# Nanobody mutations against a Chitinophaga peptidase S24/S26 domain protein

The target is a peptidase S24/S26A/S26B/S26C domain-containing protein from Chitinophaga.

Target sequence: MSGKMSALNRLKEAIFKLKKSRDGLTNQIISNELGYKTPAYLSDILGGSKPINDFFLNKLVVEYSINKEWILEGKGEMFIKNAKNDTKDPGASYSKDNKTTASNSPGIPVFDVPVKFGIDGNIPTSYIGMPQFKDCDFAILASGDSMSPKVRNGDYIVCKATSVDEIIMGEAYLILTHKGTEVIKYVYPHETKDDHILLVSHDQTVPPTELPRSAIHKIYKVKGVVKTY

Starting nanobody, numbered sequentially along the chain: QVQLVESGGGLVQAGGSLRLSCAASGFTFRIPRMAWYRQAPGKEREWVAAILPIDGSTKYADSVKGRFTISRDNAKNTVYLQMNSLKPEDTAVYYCYVYTGREYWGQGTQVTVSA

Predicted structure:
Amino acid sequence: MSGKMSALNRLKEAIFKLKKSRDGLTNQIISNELGYKTPAYLSDILGGSKPINDFFLNKLVVEYSINKEWILEGKGEMFIKNAKNDTKDPGASYSKDNKTTASNSPGIPVFDVPVKFGIDGNIPTSYIGMPQFKDCDFAILASGDSMSPKVRNGDYIVCKATSVDEIIMGEAYLILTHKGTEVIKYVYPHETKDDHILLVSHDQTVPPTELPRSAIHKIYKVKGVVKTY
Amino acid sequence: QVQLVESGGGLVQAGGSLRLSCAASGFTFRIPRMAWYRQAPGKEREWVAAILPIDGSTKYADSVKGRFTISRDNAKNTVYLQMNSLKPEDTAVYYCYVYTGREYWGQGTQVTVSA
Repeated sequence: MSGKMSALNRLKEAIFKLKKSRDGLTNQIISNELGYKTPAYLSDILGGSKPINDFFLNKLVVEYSINKEWILEGKGEMFIKNAKNDTKDPGASYSKDNKTTASNSPGIPVFDVPVKFGIDGNIPTSYIGMPQFKDCDFAILASGDSMSPKVRNGDYIVCKATSVDEIIMGEAYLILTHKGTEVIKYVYPHETKDDHILLVSHDQTVPPTELPRSAIHKIYKVKGVVKTY
Repeated sequence: QVQLVESGGGLVQAGGSLRLSCAASGFTFRIPRMAWYRQAPGKEREWVAAILPIDGSTKYADSVKGRFTISRDNAKNTVYLQMNSLKPEDTAVYYCYVYTGREYWGQGTQVTVSA
């Protein structure tokens, strides 16, 4: 028997508590405050059609002071007390304080681990608060050199969740396969196999390879690169 | 239908220059990568240079760095190889190569560098 059904119920309870503490708080407003344009992703998680992932939970922790350990394991209290806020509802008061100063949003989370290690289970190391990335989901440490020098090992890539059906050919994507392979490649049409894509490295010493569309577990559009010197 | 056509080869003295062209036609999408290979008599075909047309990035084999320059004209769907300071060891048949899920090779153009 899985304890993860209990995690979904605890998440629902936390969202319900937030809505009771703020008049007019909807899934749309929660989604907007988490950095999503629509409530679809939140609704899918709450409906059980998408798994609870730790990247999403980390956004809830940052924005509403929700206790991630309470959601996942039932340990501790539902909300983490924030020392700088003396209001009664730490999730709602934290969001209100940040919203009255329009630039208080911490931005998108940054992770120092590759996607294949389940960034969902990790706490962000920092945040990027740039307006041009407000529609993005996370930044992650790049590994490998197939996109060098455009993306070097140790750079951060700014990513937005997307789907195989939304791929724009010729653009760069971070791809996680079902077998756990993680790559950043330009994606091109495969000339002879409609159910495949062609993966092209920025480094021309690495030959193009092919991938079945069905092998893609997760795909993210690369929206930017943050260089470290 | 799909064609890669090399041109610009010939005979040149050591220290001289040649400019090779590879014209691509019949592709239904932008070519992802175009490469030059060469094959000297009795030797294996070797990679020389490549370019990504989408961003213009280039890479060269160590033996030609600083002497050869690959460039593109996306409007003509053509890639060029400017070969300067030519040496007798550059003598080879030069081939244009594209991979789209299927391999395409040009017929090759001869470059001969006399001492």

All structures and effects below are computed predictions, unconfirmed by experiment.

## F29K + K59G

With F29K in CDR1 and K59G in CDR2, predicted affinity rises over the starting design. Phe29 lies against the target's Met169, Tyr188 and Pro189, whereas Lys29 keeps only Pro189. Lys59 rests on target Gln204 and Thr205, while Gly59 only grazes Gln204. Nearby, binder Asp55 gains packing on target Tyr186, and binder Ser57 gains a hydrogen bond to the backbone of target His202. Removing the long lysine may let CDR2 settle closer, though the two effects cannot be separated here. This mutant becomes the baseline.

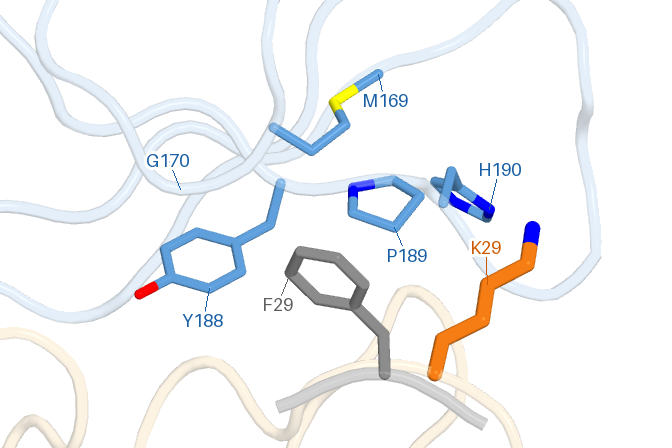
F29K beside target Met169, Tyr188 and Pro189, with the old side chain in gray, the new one in orange and target residues in blue. Each close-up shows one of several predicted models, with close polar atoms joined by dashes; the description keeps to bonds found in a majority of the models.

## I54V + T100I

Combining I54V in CDR2 with T100I in CDR3 gives a predicted loss. Position 54 makes only glancing contact either way. Ile100 keeps the backbone hydrogen bond with target Glu191 but lacks the hydroxyl through which Thr100 also bonds to it, plausibly a poor trade beside a carboxylate. Binder Asp55 also loses its hydrogen bonds to target Tyr186 and His202. Neither mutation is kept.

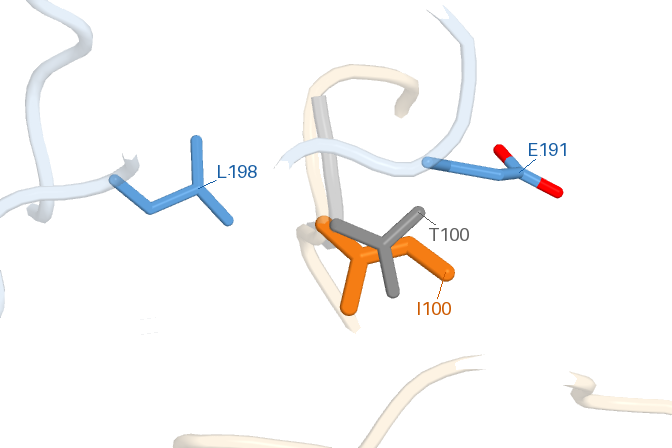
T100I with target Glu191 and Leu198.

## G59R + G101S

The modelled interface deteriorates sharply with G59R plus the CDR3 mutation G101S. In the baseline, Gly59 skims target Gln204, and Gly101 skims target His190, Thr192 and Leu198. The mutant has no reliable placement on the target. Either added side chain could cause crowding, and both glycines stay.

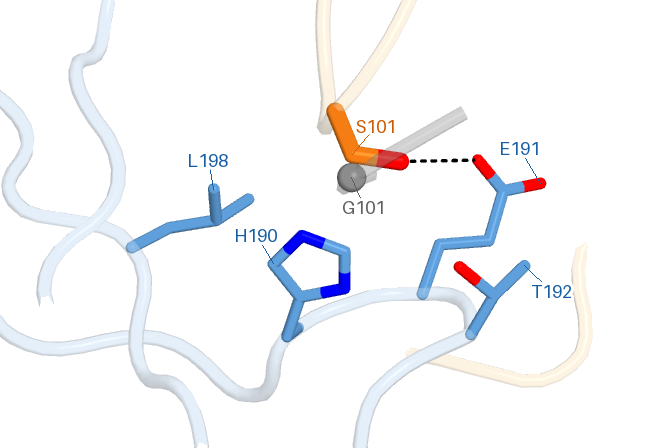
G101S near target His190, Glu191, Thr192 and Leu198.

## G59D + T100Y

G59D + T100Y is computed to be strongly unfavorable and is dropped. The binding arrangement is too uncertain to assign new contacts. Aspartate would put a charge beside target Gln204, and tyrosine is probably too long to reproduce the side-chain hydrogen bond from Thr100 to target Glu191. Either could be responsible.

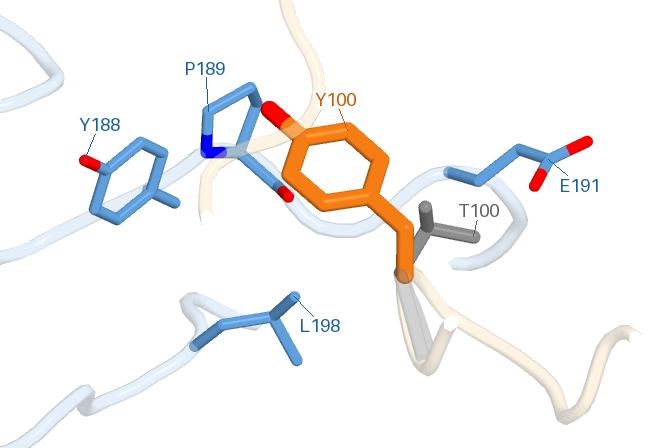
T100Y laid onto the baseline's pose, with target Tyr188, Pro189, Glu191 and Leu198.

## K29F + P32I

Two CDR1 mutations, K29F + P32I, leave predicted affinity about level. Phe29 contacts target Pro189 as Lys29 does, and Ile32 takes over the nonpolar contact of Pro32 with target Tyr188. Restoring phenylalanine at no evident cost hints that the earlier gain comes from K59G, although P32I could mask a difference. The baseline keeps Lys29 and Pro32.

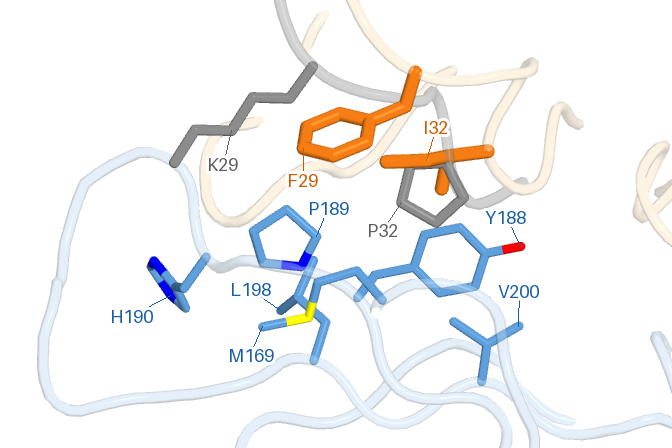
K29F and P32I with target Met169, Tyr188, Pro189 and Val200.

## P32F

The P32F mutant is expected to be a much weaker binder. Pro32 sits against the ring of target Tyr188, but with phenylalanine no dependable complex emerges. Since isoleucine appears tolerated, the likely difficulty is aromatic bulk rather than the loss of proline's rigidity. Pro32 stays.

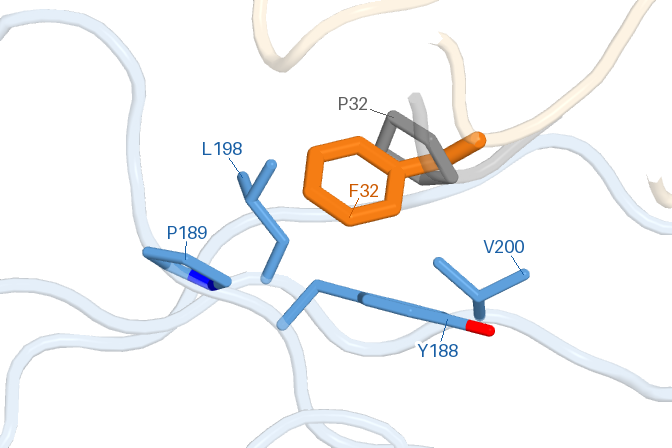
P32F among target Tyr188, Pro189, Leu198 and Val200.

## L52K + Y99H

Predicted affinity falls steeply with L52K in CDR2 and Y99H in CDR3. In the baseline, Leu52 nestles against target Tyr186, Val200 and Gln204, and Tyr99 covers target Leu198. The mutant's own contacts cannot be trusted. Both mutations put more polar groups against largely hydrophobic surface, which may explain the result, and neither is adopted.

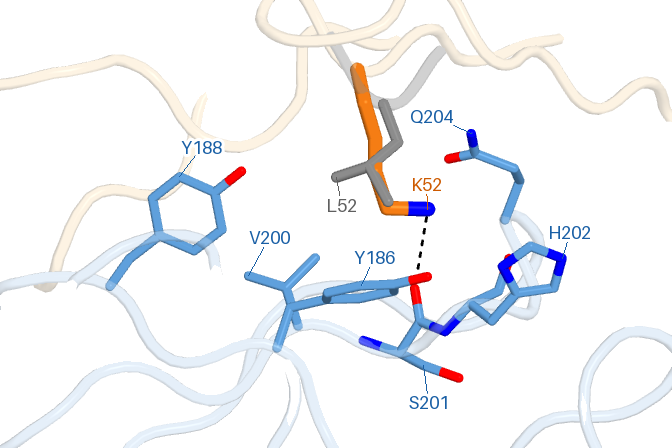
L52K with target Tyr186, Val200, His202 and Gln204.

## R102G

R102G, in CDR3, brings a large predicted loss. Arg102 only brushes target Glu191 and Thr192, and Gly102 has no consistent partner, so direct contacts hardly account for the size of the effect. Elsewhere, binder Thr28 and Lys29 gain hydrogen bonds to target Glu191, while binder Ser57 loses its hold on target His202. Arginine may steady the loop or complement the glutamate's negative charge, and it is retained.

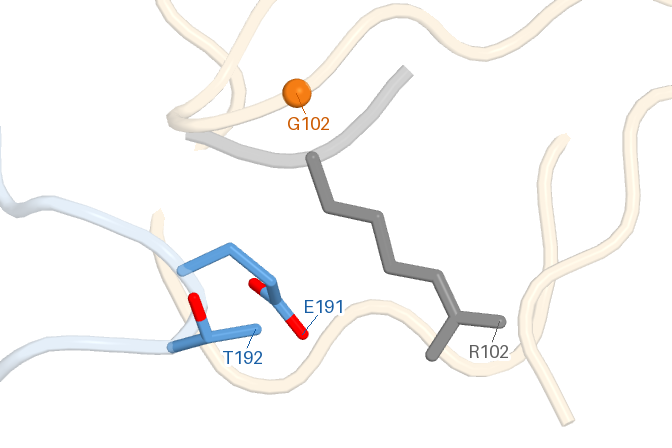
R102G next to target Glu191 and Thr192.

## G59S

G59S is computed to be unfavorable. Ser59 adds packing on target Gln204 and a hydrogen bond to its backbone, so the local contacts alone do not explain the loss. However, binder Ala50 returns to target Gln204 and binder Asp55 stops packing against target Tyr186, as in the starting design with Lys59. A side chain at position 59 may therefore seat CDR2 less well. The baseline keeps glycine.

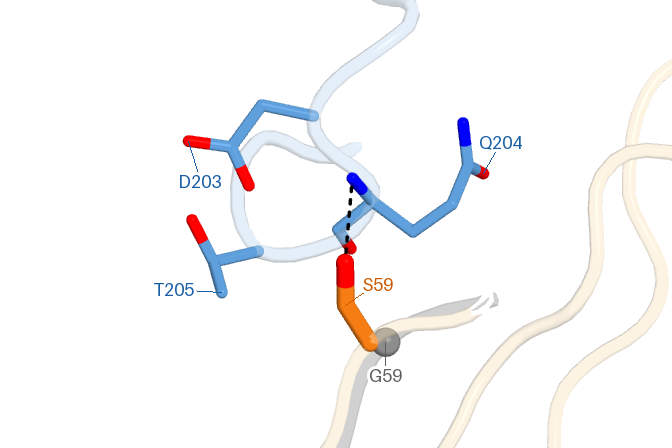
G59S beside target Asp203, Gln204 and Thr205.

## G101S

With G101S alone, predicted affinity falls sharply. Gly101 lightly touches target His190, Thr192 and Leu198, whereas the serine mutant cannot be positioned with confidence. The loop may need glycine's small size or its unusual backbone angles. This mutation could by itself account for the G59R + G101S result, leaving the effect of Arg59 unknown. It is not carried forward.

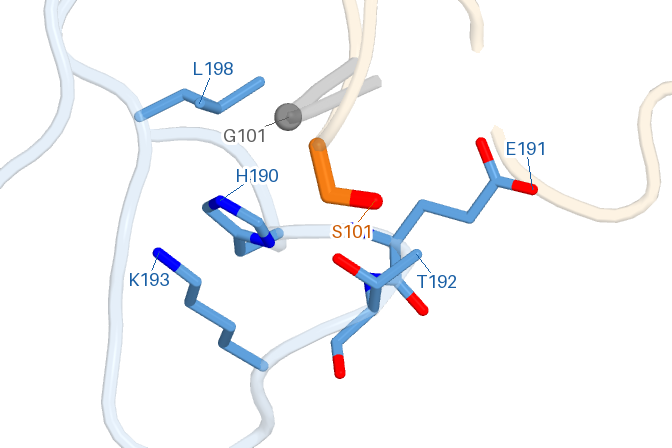
G101S laid onto the baseline's pose, near target His190, Thr192 and Leu198.

## Y99R

Y99R makes the modelled interface deteriorate severely. The Tyr99 ring offers target Leu198 a broad nonpolar face, and the arginine mutant yields no credible binding geometry. Together with L52K + Y99H, this suggests that a charged or more polar residue suits the spot poorly. Tyr99 remains.

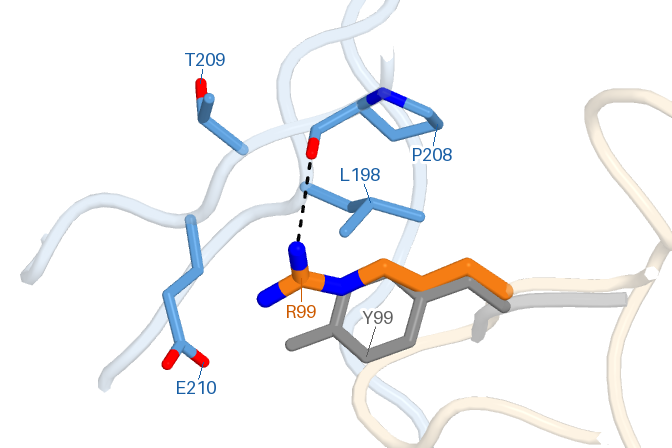
Y99R with target Leu198, Pro208, Thr209 and Glu210.

## S57Y

The CDR2 mutant S57Y is expected to be a stronger binder. Ser57 touches target His202 and hydrogen-bonds to its backbone. Tyr57 gives up that bond but spans both His202 and target Pro149, rings that suit an aromatic partner. The wider packing apparently also outweighs binder Asp55 losing its hydrogen bonds to target Tyr186 and His202. S57Y joins F29K + K59G in the baseline.

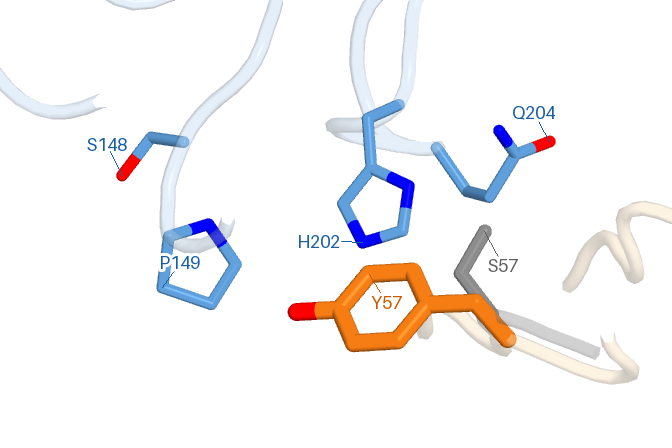
S57Y with target Ser148, Pro149, His202 and Gln204.

## I51V

Against the new baseline, I51V in CDR2 is computed to be neutral. Isoleucine and valine both scarcely reach target Gln204, so removing one methyl group probably changes little that the target meets. Ile51 is kept.

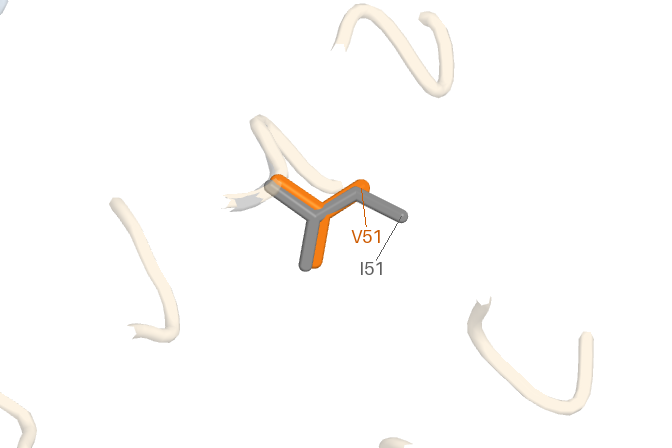
I51V, with no target residue close enough to be drawn.

## R30L

R30L in CDR1 leaves predicted affinity essentially unchanged. Arg30 leans on target Tyr188, and Leu30 extends that contact to target Met169 and Pro189. Binder Lys29 also gains a salt bridge to target Asp194, while binder Ile54 loses its packing on target Gly170. The added contacts bring no clear net benefit, and Arg30 stays.

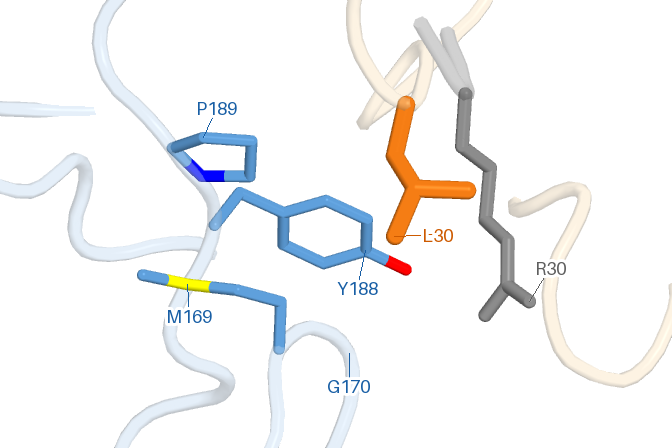
R30L beside target Met169, Gly170, Tyr188 and Pro189.

## G101R

A large predicted loss follows from G101R. Where glycine fits beside target His190, Thr192 and Leu198, arginine leaves the complex without a well-defined arrangement. Small, neutral serine and long, charged arginine fare alike, which points to a need for glycine itself. The baseline is unchanged.

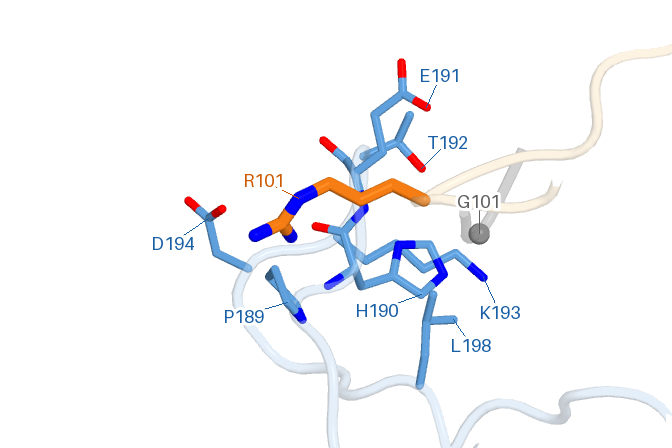
G101R laid onto the baseline's pose, near target His190, Glu191, Thr192 and Leu198.

## P32F + R102G

Pairing P32F with R102G is computed to be highly unfavorable. It replaces the proline on target Tyr188 and the arginine near target Glu191 and Thr192, and no trustworthy contacts can be assigned afterward. Each mutation alone gives a large predicted loss on the earlier baseline, and neither their combination nor the presence of binder Tyr57 rescues them. Both are discarded.

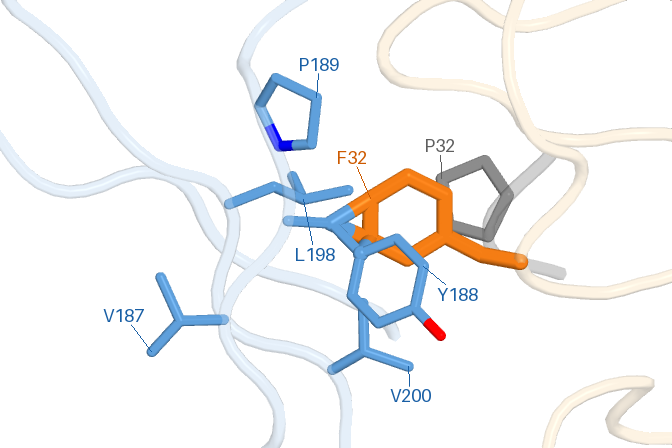
P32F with target Tyr188, Pro189, Leu198 and Val200.

## The resulting design

The best design carries F29K + S57Y + K59G. It shows a large predicted gain over the starting nanobody, and its interface is modelled with moderate confidence.

Final sequence: QVQLVESGGGLVQAGGSLRLSCAASGFTKRIPRMAWYRQAPGKEREWVAAILPIDGYTGYADSVKGRFTISRDNAKNTVYLQMNSLKPEDTAVYYCYVYTGREYWGQGTQVTVSA

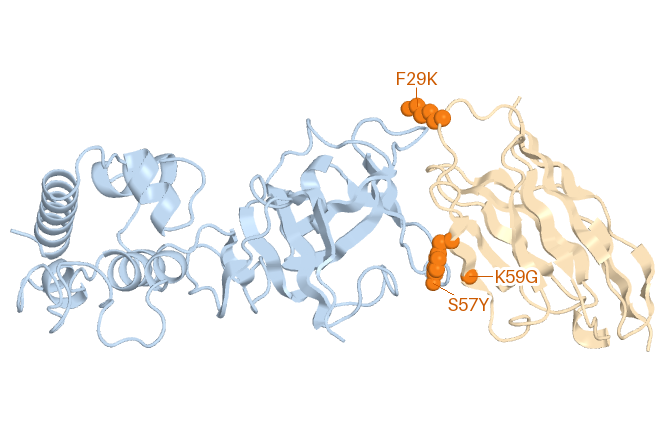
The whole final complex, with the target in pale blue, the binder in pale orange and the side chains that differ from the start as orange spheres.

## What this target wants from a binder

The predictions favor hydrogen-bonding partners for two target residues. Glu191 is held by binder Thr100 and Tyr104, and Gln204 by binder Arg33, with framework Trp47 packed alongside. Of these binder positions, only 100 is varied, and never alone.

Around them, the modelled interface relies on packing: a compact nonpolar residue at binder position 32 against target Tyr188, leucine at 52 against target Tyr186, and tyrosine at 57 across target Pro149 and His202. Binder Asp55 adds a salt bridge to target Lys150. The predictions also favor keeping the binder's Gly59, Tyr99, Gly101 and Arg102, although none is a prominent contact in the final complex. Positions 29, 30 and 51 appear tolerant of the substitutions tried.

The changes computed to be worth avoiding are a side chain at 59 or 101, phenylalanine at 32, arginine at 99 and glycine at 102. Lysine at 52 and bulkier residues at 100 are also suspect, though only on the evidence of double mutants.